Interviewer: The target is the bacterial [ribosomal protein bS18]-alanine N-acetyltransferase: MSEKVEKINQEEIKIRQALETDLEKIHKIENLSFEKPWSKNLLLYSIKSGEMFVAEIAGEVRGYICFSRVLDEVHIENIAVEPEWRGKGIGFQLLKFAIESNKNCDFFLEVRPSNHPAITLYRKLGFIMIGRRKRYYGDEDAIIMIRRKKEE

The starting minibinder is: MSKDGGIELRVVEHDGRRYAVIVKDHRGPREVVQVRVLDGDRNIFRLNVVRRPDDPDERNREAFELIERAVRSLPPPLRDAALAAARRVLFERR

A model of the two together, with the target as the first chain:
């Protein structure tokens, strides 16, 4: 897979497939980012299955995305950016990578209604709200967002 | 963003090898349940079940029956793990 390179404050965002050697850093970011993080084993096997990609800046992992394709649908299952690196376009580049890697697919995700920064990001990439799942997060409903594939 | 509802992972050791059984409930328009078995990083089993009809109880039961038949060819520890993971995804975690 070709590397995608994008600059941020004179440093390049390099997106590549995650390796098992990334596991400890991914796990750290996961625990810093979520109240109910994925288990270390789920992260490991998402890496092994080829569904996990990382964003590197200056040789260090600063974010990741996990997505899986089933039929003509891609589901964004996890995305996170190291807290101190948020607001610098890393999440945008991770999502853009997933979209460009799967041009003939619709994209689906769930997001907390209270996660306004994430919802803003998804809207910039063409996601729209299509429904809700009651108590999906236990303490909140999930907003379901879709990005439909483009036609010629 | 991070949510493992609808994903169930079980790690199984069998004959000195470590396997991962992963069941995912993809609730897009097609409502697909996916079952995978990994031997290390190699996929050795994959099943996608499209859930129909629209009755929630009936469609999950039908999906489970299809999974049950498909996994009969797996070694018993992997089959048992796949069924346990599928049961949790289809009937216990919504």
């Amino acid at each position: 897979m070709s590397e995608k390179v994008e600059k941020i404050n004179q440093e390049e965002i390099k997106i590549r497939q995650a390796l098992e050697t990334d596991l400890e850093k991914i796990h750290k970011i996961e625990n810093l980012s979520f109240e109910k993080p994925w288990s270390k084993n789920l992260l490991l096997y998402s890496i092994k299955s080829g569904e996990m990609f990382v964003a590197e800046i200056a040789g260090e992992v600063r974010g990741y995305i996990c997505f899986s394709r089933v039929l003509d649908e891609v589901h964004i299952e996890n995305i996170a950016v190291e807290p101190e690196w948020r607001g610098k376009g890393i999440g945008f580049q991770l999502l853009k990578f997933a979209i460009e890697s799967n041009k003939n697919c619709d994209f689906f995700l769930e997001v907390r209604p209270s996660n306004h920064p994430a919802i803003t990001l998804y809207r910039k990439l063409g996601f729209i709200m299509i429904g809700r799942r009651k108590r999906y997060y236990g303490d909140e409903d999930a907003i379901i967002m879709i990005r439909r594939k483009k036609e010629e | 963003m991070s949510k493992d509802g609808g994903i169930e992972l079980r790690v199984v050791e069998h004959d000195g090898r470590r396997y991962a059984v992963i069941v995912k409930d993809h609730r897009g328009p097609r409502e697909v349940v996916q079952v995978r078995v990994l031997d290390g990083d190699r996929n050795i089993f994959r099943l996608n079940v499209v859930r129909r009809p629209d009755d929630p109880d009936e469609r999950n039961r039908e999906a489970f029956e299809l999974i049950e038949r498909a996994v009969r060819s797996l070694p018993p520890p992997l089959r048992d793990a796949a069924l346990a993971a599928a049961r949790r995804v289809l009937f216990e975690r919504r």

Designer: All structures and binding effects here are computed predictions, with no experimental measurement behind them.

Interviewer: What does G5N+P29E do? In the binder's loops, Gly5 grazes the target's Tyr136 and Pro29 rests on its Phe108.

Designer: It is predicted to impair binding severely, and no reliable bound arrangement emerges. A charged glutamate may suit that aromatic surface poorly, but either substitution could be responsible.

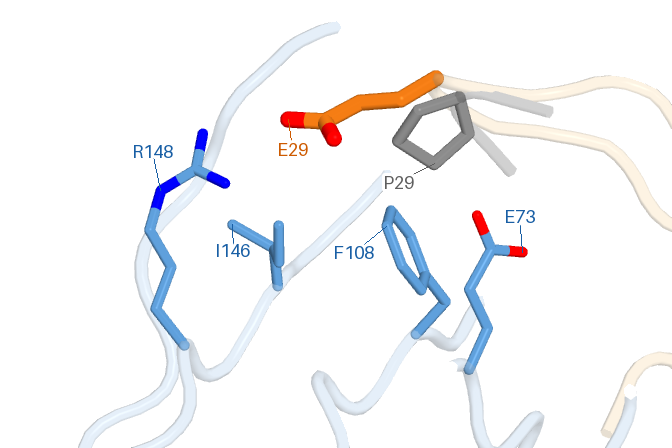
P29E near the target's Glu73, Phe108 and Ile146, with the old side chain gray, the new one orange and target residues blue. Throughout, dashed lines are the polar contacts of just the one model drawn; some don't hold up in repeat predictions, and the text doesn't count them.

Interviewer: And A20P+Q34F+V50T, all in strands? Ala20 touches the target's Tyr45, Gln34 brushes its Arg69 and Val70, and Val50 skims its Leu71.

Designer: Predicted binding is sharply reduced, and the binder's placement is uncertain. Proline lacks the backbone NH used in strand pairing, so it may disturb the fold.

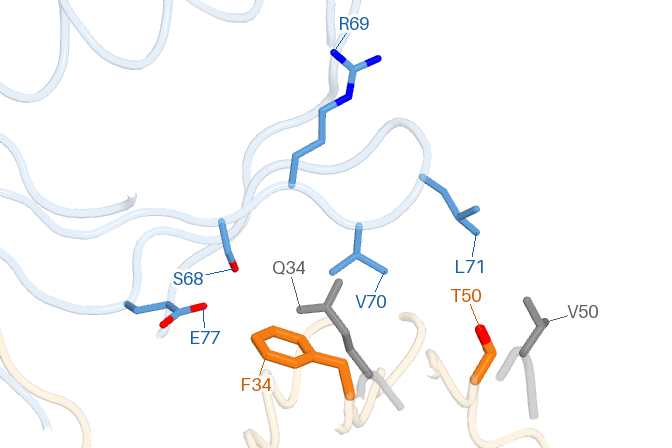
Q34F and V50T beside target residues Arg69, Val70 and Leu71.

Interviewer: What about L9F+A20G? Leu9, on the second strand, lies against the target's Asn41, Leu42 and Tyr45, sharing that tyrosine with Ala20.

Designer: This candidate is expected to be a much weaker binder, with no dependable position on the target. Phenylalanine might be too bulky against that helix, though the substitutions aren't separated.

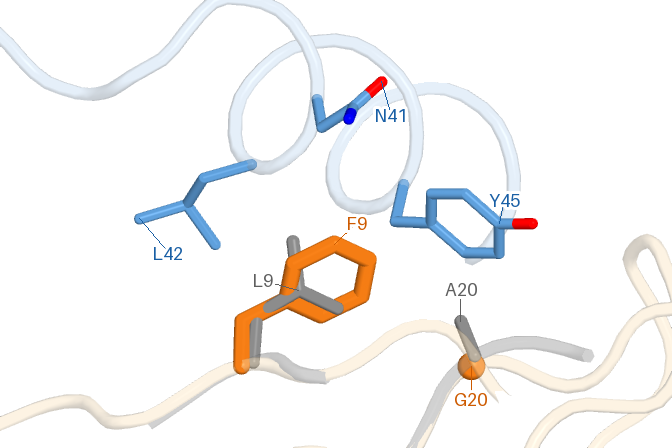
L9F and A20G facing the target's Asn41, Leu42 and Tyr45.

Interviewer: How does K24H+R36K fare? From neighboring strands, both original residues form salt bridges with the target's Glu51, and Lys24 also pairs with its Glu77.

Designer: The pair is predicted to destabilize the complex greatly. Lys36 keeps its bridge, but His24 offers only a hydrogen bond and packing with Glu77. Histidine is shorter and usually neutral, so these glutamates probably prefer lysine's reach and charge.

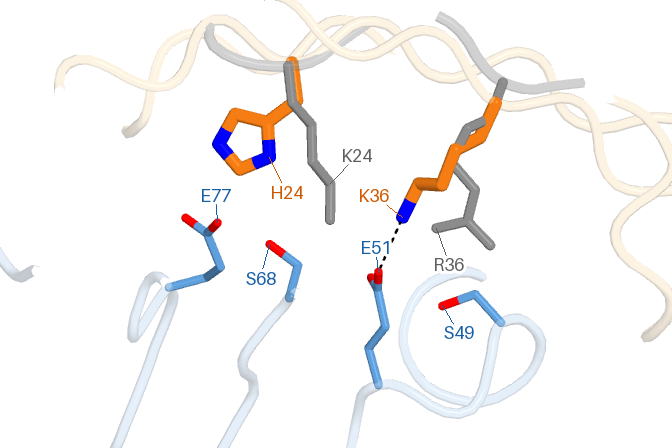
K24H and R36K with target residues Glu51, Ser68 and Glu77.

Interviewer: Take A20Y+R30A+Q34R. Ala20 and Gln34 contact the target as before. Loop residue Arg30 touches its Leu71 and Glu73, bridges to Asp72 and makes a backbone hydrogen bond to Glu73.

Designer: Predicted binding falls steeply, leaving no trustworthy model of the complex. Alanine cannot form the salt bridge, and tyrosine might crowd the target's Tyr45.

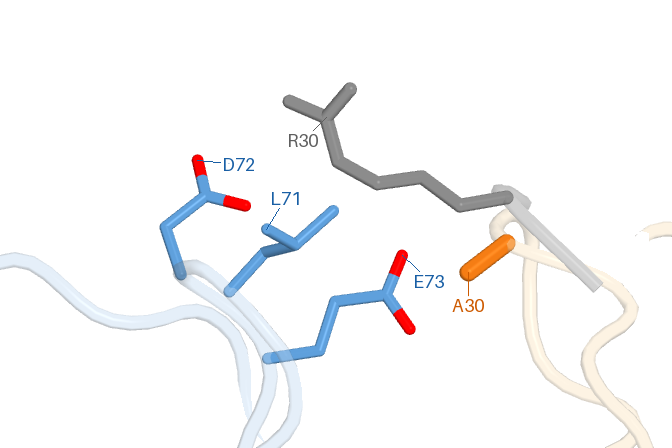
R30A next to the target's Leu71, Asp72 and Glu73.

Interviewer: What happens with S2H+D4R, in the first strand? Ser2 touches the target's Phe34, and Asp4 its Leu42.

Designer: It is predicted to improve binding and becomes the template. His2 hydrogen-bonds to the target's Glu30 and Lys36 backbone while contacting Phe34, Trp38 and Asn78. Arg4 hydrogen-bonds with Tyr136 and Tyr137, despite the positive Lys36 and Arg112 nearby. The binder's Met1 and Lys3 also gain backbone pairing with the target's Ile79 and Glu77, so better seating of the whole strand may explain the gain.

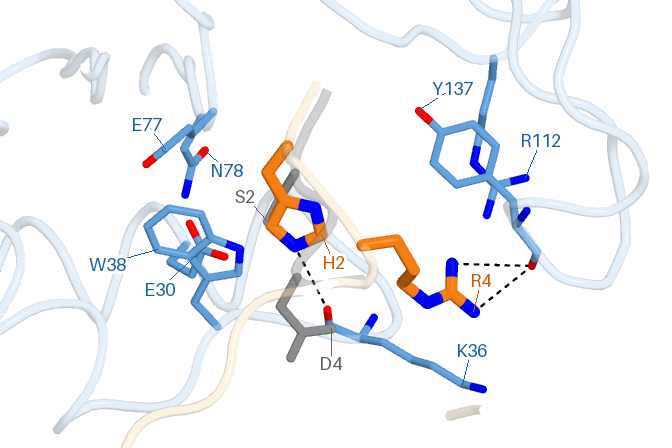
S2H and D4R among target residues Glu30, Lys36, Trp38 and Tyr137.

Interviewer: Consider M1I+L9I+K24E. Met1 nestles among the target's Ile76 to Ile79, Leu109 and Tyr122. Leu9 meets the Tyr45 helix, and Lys24 bridges the glutamates.

Designer: A far weaker binder is expected, and its docking is unresolved. Glu24 would face the target's Glu51 and Glu77 with like charge, a plausible cause, although either isoleucine could contribute.

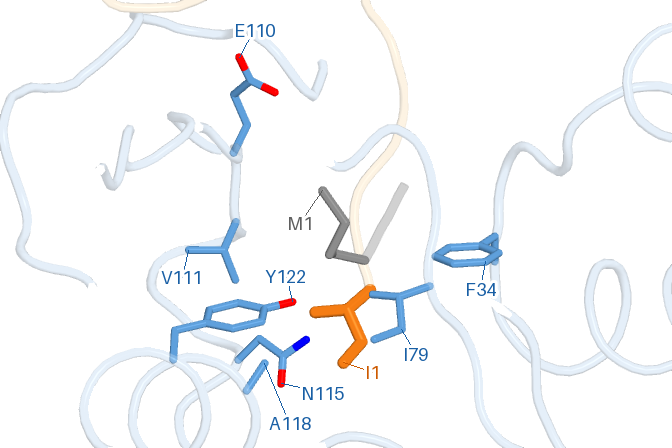
M1I amid the target's Phe34, Ile79, Val111 and Tyr122.

Interviewer: And H2K+R4I? His2 bonds to the target's Glu30 and Lys36, while Arg4 lies along its Tyr136 and Tyr137.

Designer: Predicted binding is essentially unchanged, so the template stays. Lys2 loses the Glu30 bond but keeps the other contacts and adds Pro37. Ile4 retains tyrosine packing and the backbone bond to Tyr136, without the like-charge neighbors. Losses and gains may cancel.

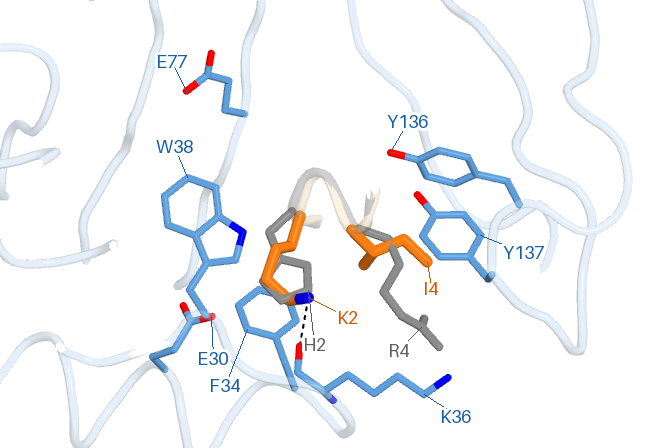
H2K and R4I near target residues Glu30, Trp38, Tyr136 and Tyr137.

Interviewer: What of H2F+L9V+A20S? His2 sits by the target's Phe34 and Trp38, and Leu9 and Ala20 both touch its Tyr45.

Designer: This is predicted to impair binding. Phe2 moves into the target's pocket around Ile79 and Tyr122, taking over Met1's backbone bond. Val9 no longer reaches Tyr45, and Ser20 only grazes it. The thinner cover on that ring may matter, though the shifted strand complicates the reading.

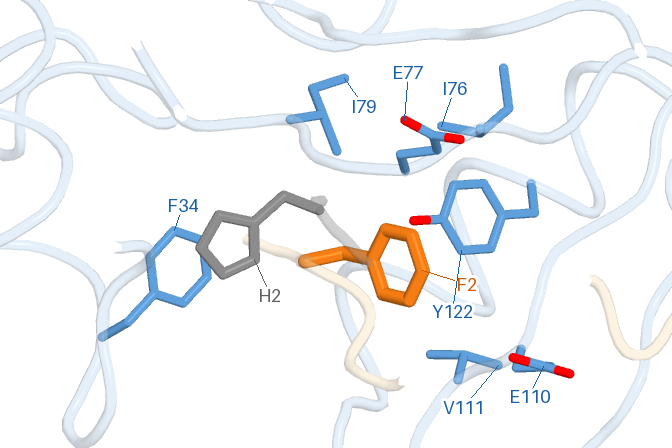
H2F with the target's Phe34, Ile79 and Tyr122.

Interviewer: How about H2P+G5R+V32I? His2 bonds to the target's Glu30 and Lys36, Gly5 skims its Tyr136, and strand residue Val32 touches its Val70.

Designer: Predicted binding stays about level, and the template is kept. Pro2 touches only Asn78, and the binder's Lys3 loses its pairing with Glu77. Arg5 leans on Tyr136 and Ile32 also reaches Leu71, which perhaps compensates.

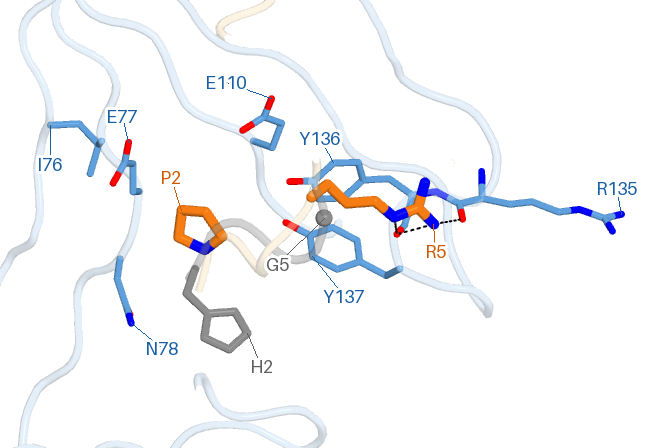
H2P and G5R near target residues Glu77, Asn78 and Tyr136.

Interviewer: Take I7L+L9I+R36Q. Strand residue Ile7 contacts the target's Trp38 and Leu42, Leu9 its Tyr45 helix, and Arg36 its Glu51.

Designer: The complex is predicted to be strongly destabilized, with no convincing fit. Glutamine gives up a salt bridge, and swapping leucine and isoleucine moves the side-chain branch, which could spoil close packing.

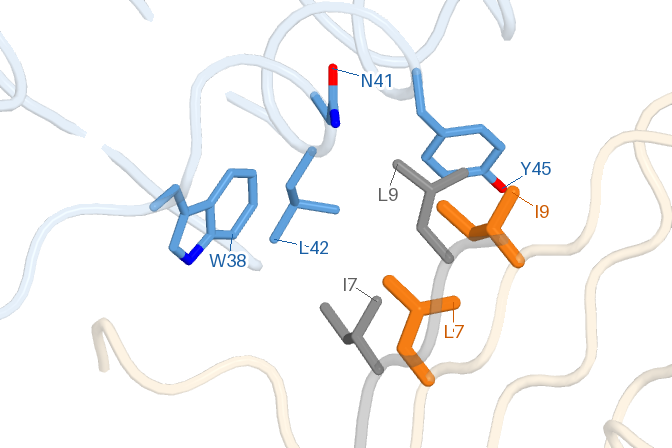
I7L and L9I against the target's Trp38, Asn41, Leu42 and Tyr45.

Interviewer: What does H2S+G5R+A20G do? His2 again starts by the target's Glu30 and Trp38, Gly5 by its Tyr136, and Ala20 on its Tyr45.

Designer: It is expected to be a stronger binder and is the new template. Ser2 pairs with the target's Ile79 backbone and hydrogen-bonds to Tyr122 and the Glu110 backbone, while Met1 shifts to Ala80 and Asn115. Arg5 hydrogen-bonds with Tyr136 and lies against it and Tyr137. Gly20 hardly reaches Tyr45. The polar bonds of the shifted strand may drive the gain, but no substitution is isolated.

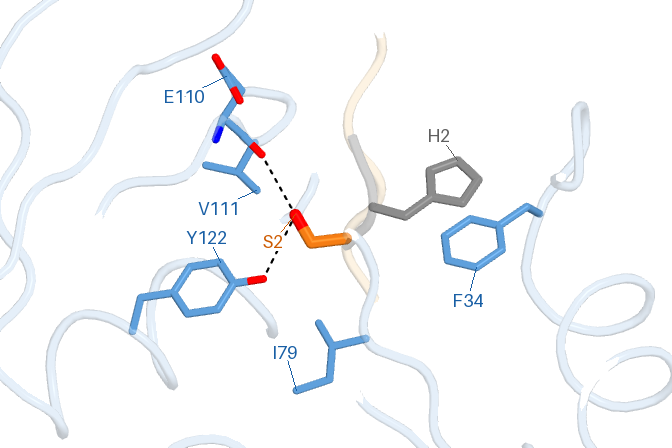
H2S beside target residues Ile79, Glu110 and Tyr122.

Interviewer: And S2A+L9R+R27Q? Ser2 holds those bonds, Leu9 meets the target's helix, and strand residue Arg27 lies against its like-charged Arg133.

Designer: Predicted binding is greatly reduced, and no placement is credible. Alanine lacks serine's hydroxyl, and arginine brings charge to a largely nonpolar patch. Either could outweigh any relief of repulsion at position 27.

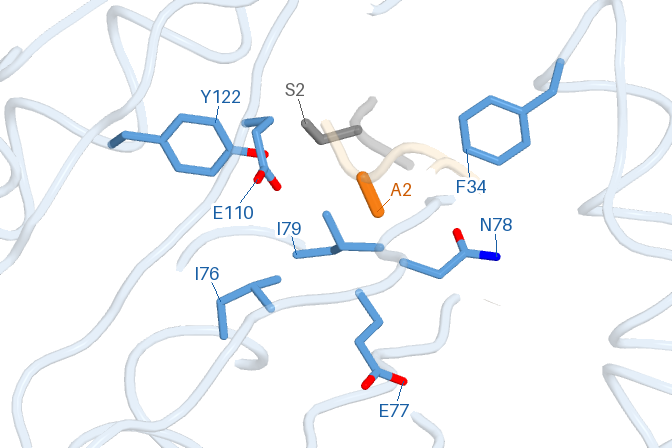
S2A near the target's Ile79, Glu110 and Tyr122.

Interviewer: What about R5Y+V11M+R18F? Arg5 engages the target's Tyr136 and Tyr137. On the strands, Val11 touches its Asn41 and Tyr45, and Arg18 brushes Tyr45.

Designer: A weaker binder is expected. Met11 and Phe18 keep similar contacts, but Tyr5 merely rests on Tyr136, and Ser2 cedes the Ile79 pairing to Met1. The N-terminal strand may have lost an anchor.

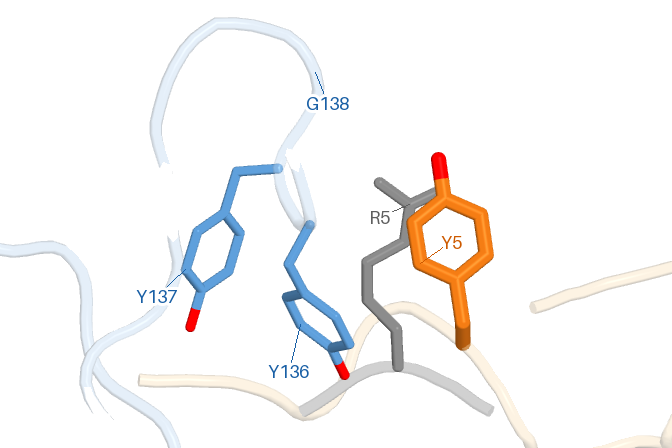
R5Y alongside target residues Tyr136, Tyr137 and Gly138.

Interviewer: How does P29V+D41T fare? Both are in loops, with Pro29 on the target's Phe108 and Asp41 against its Lys48.

Designer: It is predicted to destabilize the complex. Val29 keeps Phe108 and adds a backbone bond to Glu73, while Thr41 still touches Lys48. These contacts don't explain the decline, though the binder's distant Ser2 also loses its Ile79 pairing.

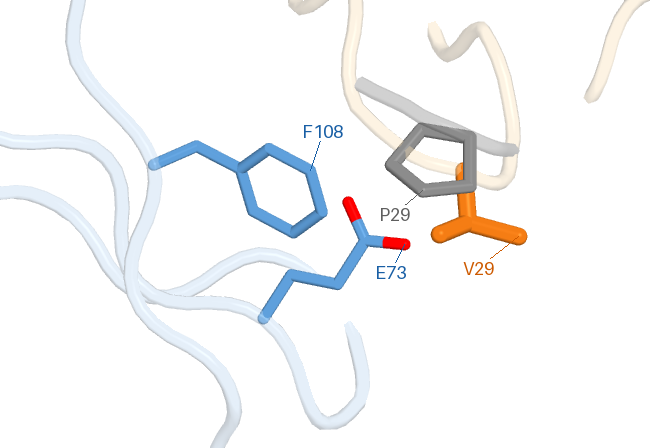
P29V with the target's Glu73 and Phe108.

Interviewer: And P29L+D41T+R46D? Pro29 and Asp41 start on the target's Phe108 and Lys48, and strand residue Arg46 has no lasting target contact.

Designer: Predicted binding is improved, and this becomes the template. Leu29 makes the Glu73 backbone bond and spans Phe108 and Ile146, while the binder's Lys24 gains a hydrogen bond to Ser68. Thr41 stays on Lys48. The previous candidate also had D41T, so the difference lies with Leu29 or Asp46. Leucine's longer nonpolar reach seems likelier, since Asp46 makes no steady contact, but an indirect effect is possible.

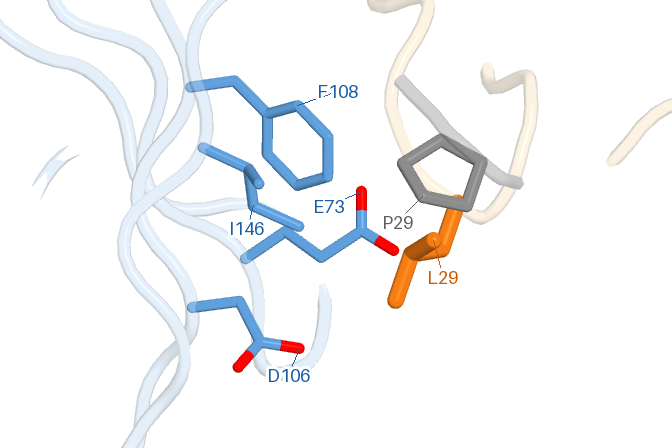
P29L beside target residues Glu73, Phe108 and Ile146.

Interviewer: Which design is best overall?

Designer: That candidate, which is predicted to bind far better than the start, with a confidently modelled interface. Position 2 is serine again, leaving D4R+G5R+A20G+P29L+D41T+R46D.

Its sequence is: MSKRRGIELRVVEHDGRRYGVIVKDHRGLREVVQVRVLDGTRNIFDLNVVRRPDDPDERNREAFELIERAVRSLPPPLRDAALAAARRVLFERR

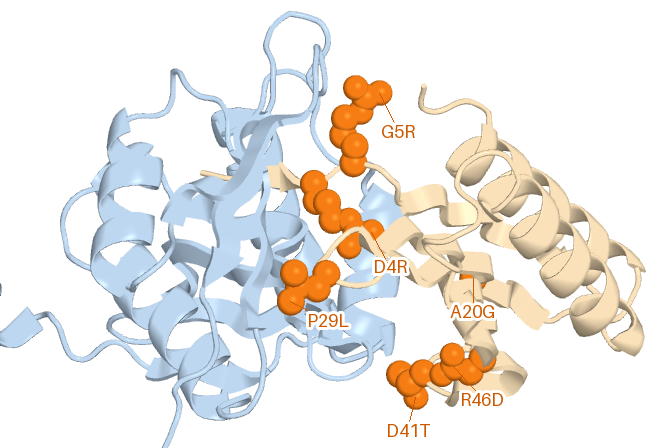
The whole final complex, with the target pale blue, the binder pale orange and side chains that differ from the start as orange spheres.

Interviewer: What does this target want from a binder?

Designer: The predictions favor an N-terminal strand paired with the target's Glu77 and Ile79. In the best design, Ser2 offers a small hydrogen-bonding side chain near Tyr122, Lys3 lies along Phe34 and Trp38, Arg4 bridges to Glu77, and Arg5 engages Tyr136.

They also favor nonpolar side chains at binder positions 7, 9 and 11, covering the target's Trp38, Leu42 and Tyr45. Long positive residues at 24 and 36 suit its Glu51 and Glu77, and leucine at 29 suits its Phe108 and Ile146.

They argue against replacing Leu9, removing the positive charge at 24 or 36, and putting proline or a bulky residue at 20. Every such candidate has reduced predicted binding, but each carries other substitutions too, so these cautions remain inferences.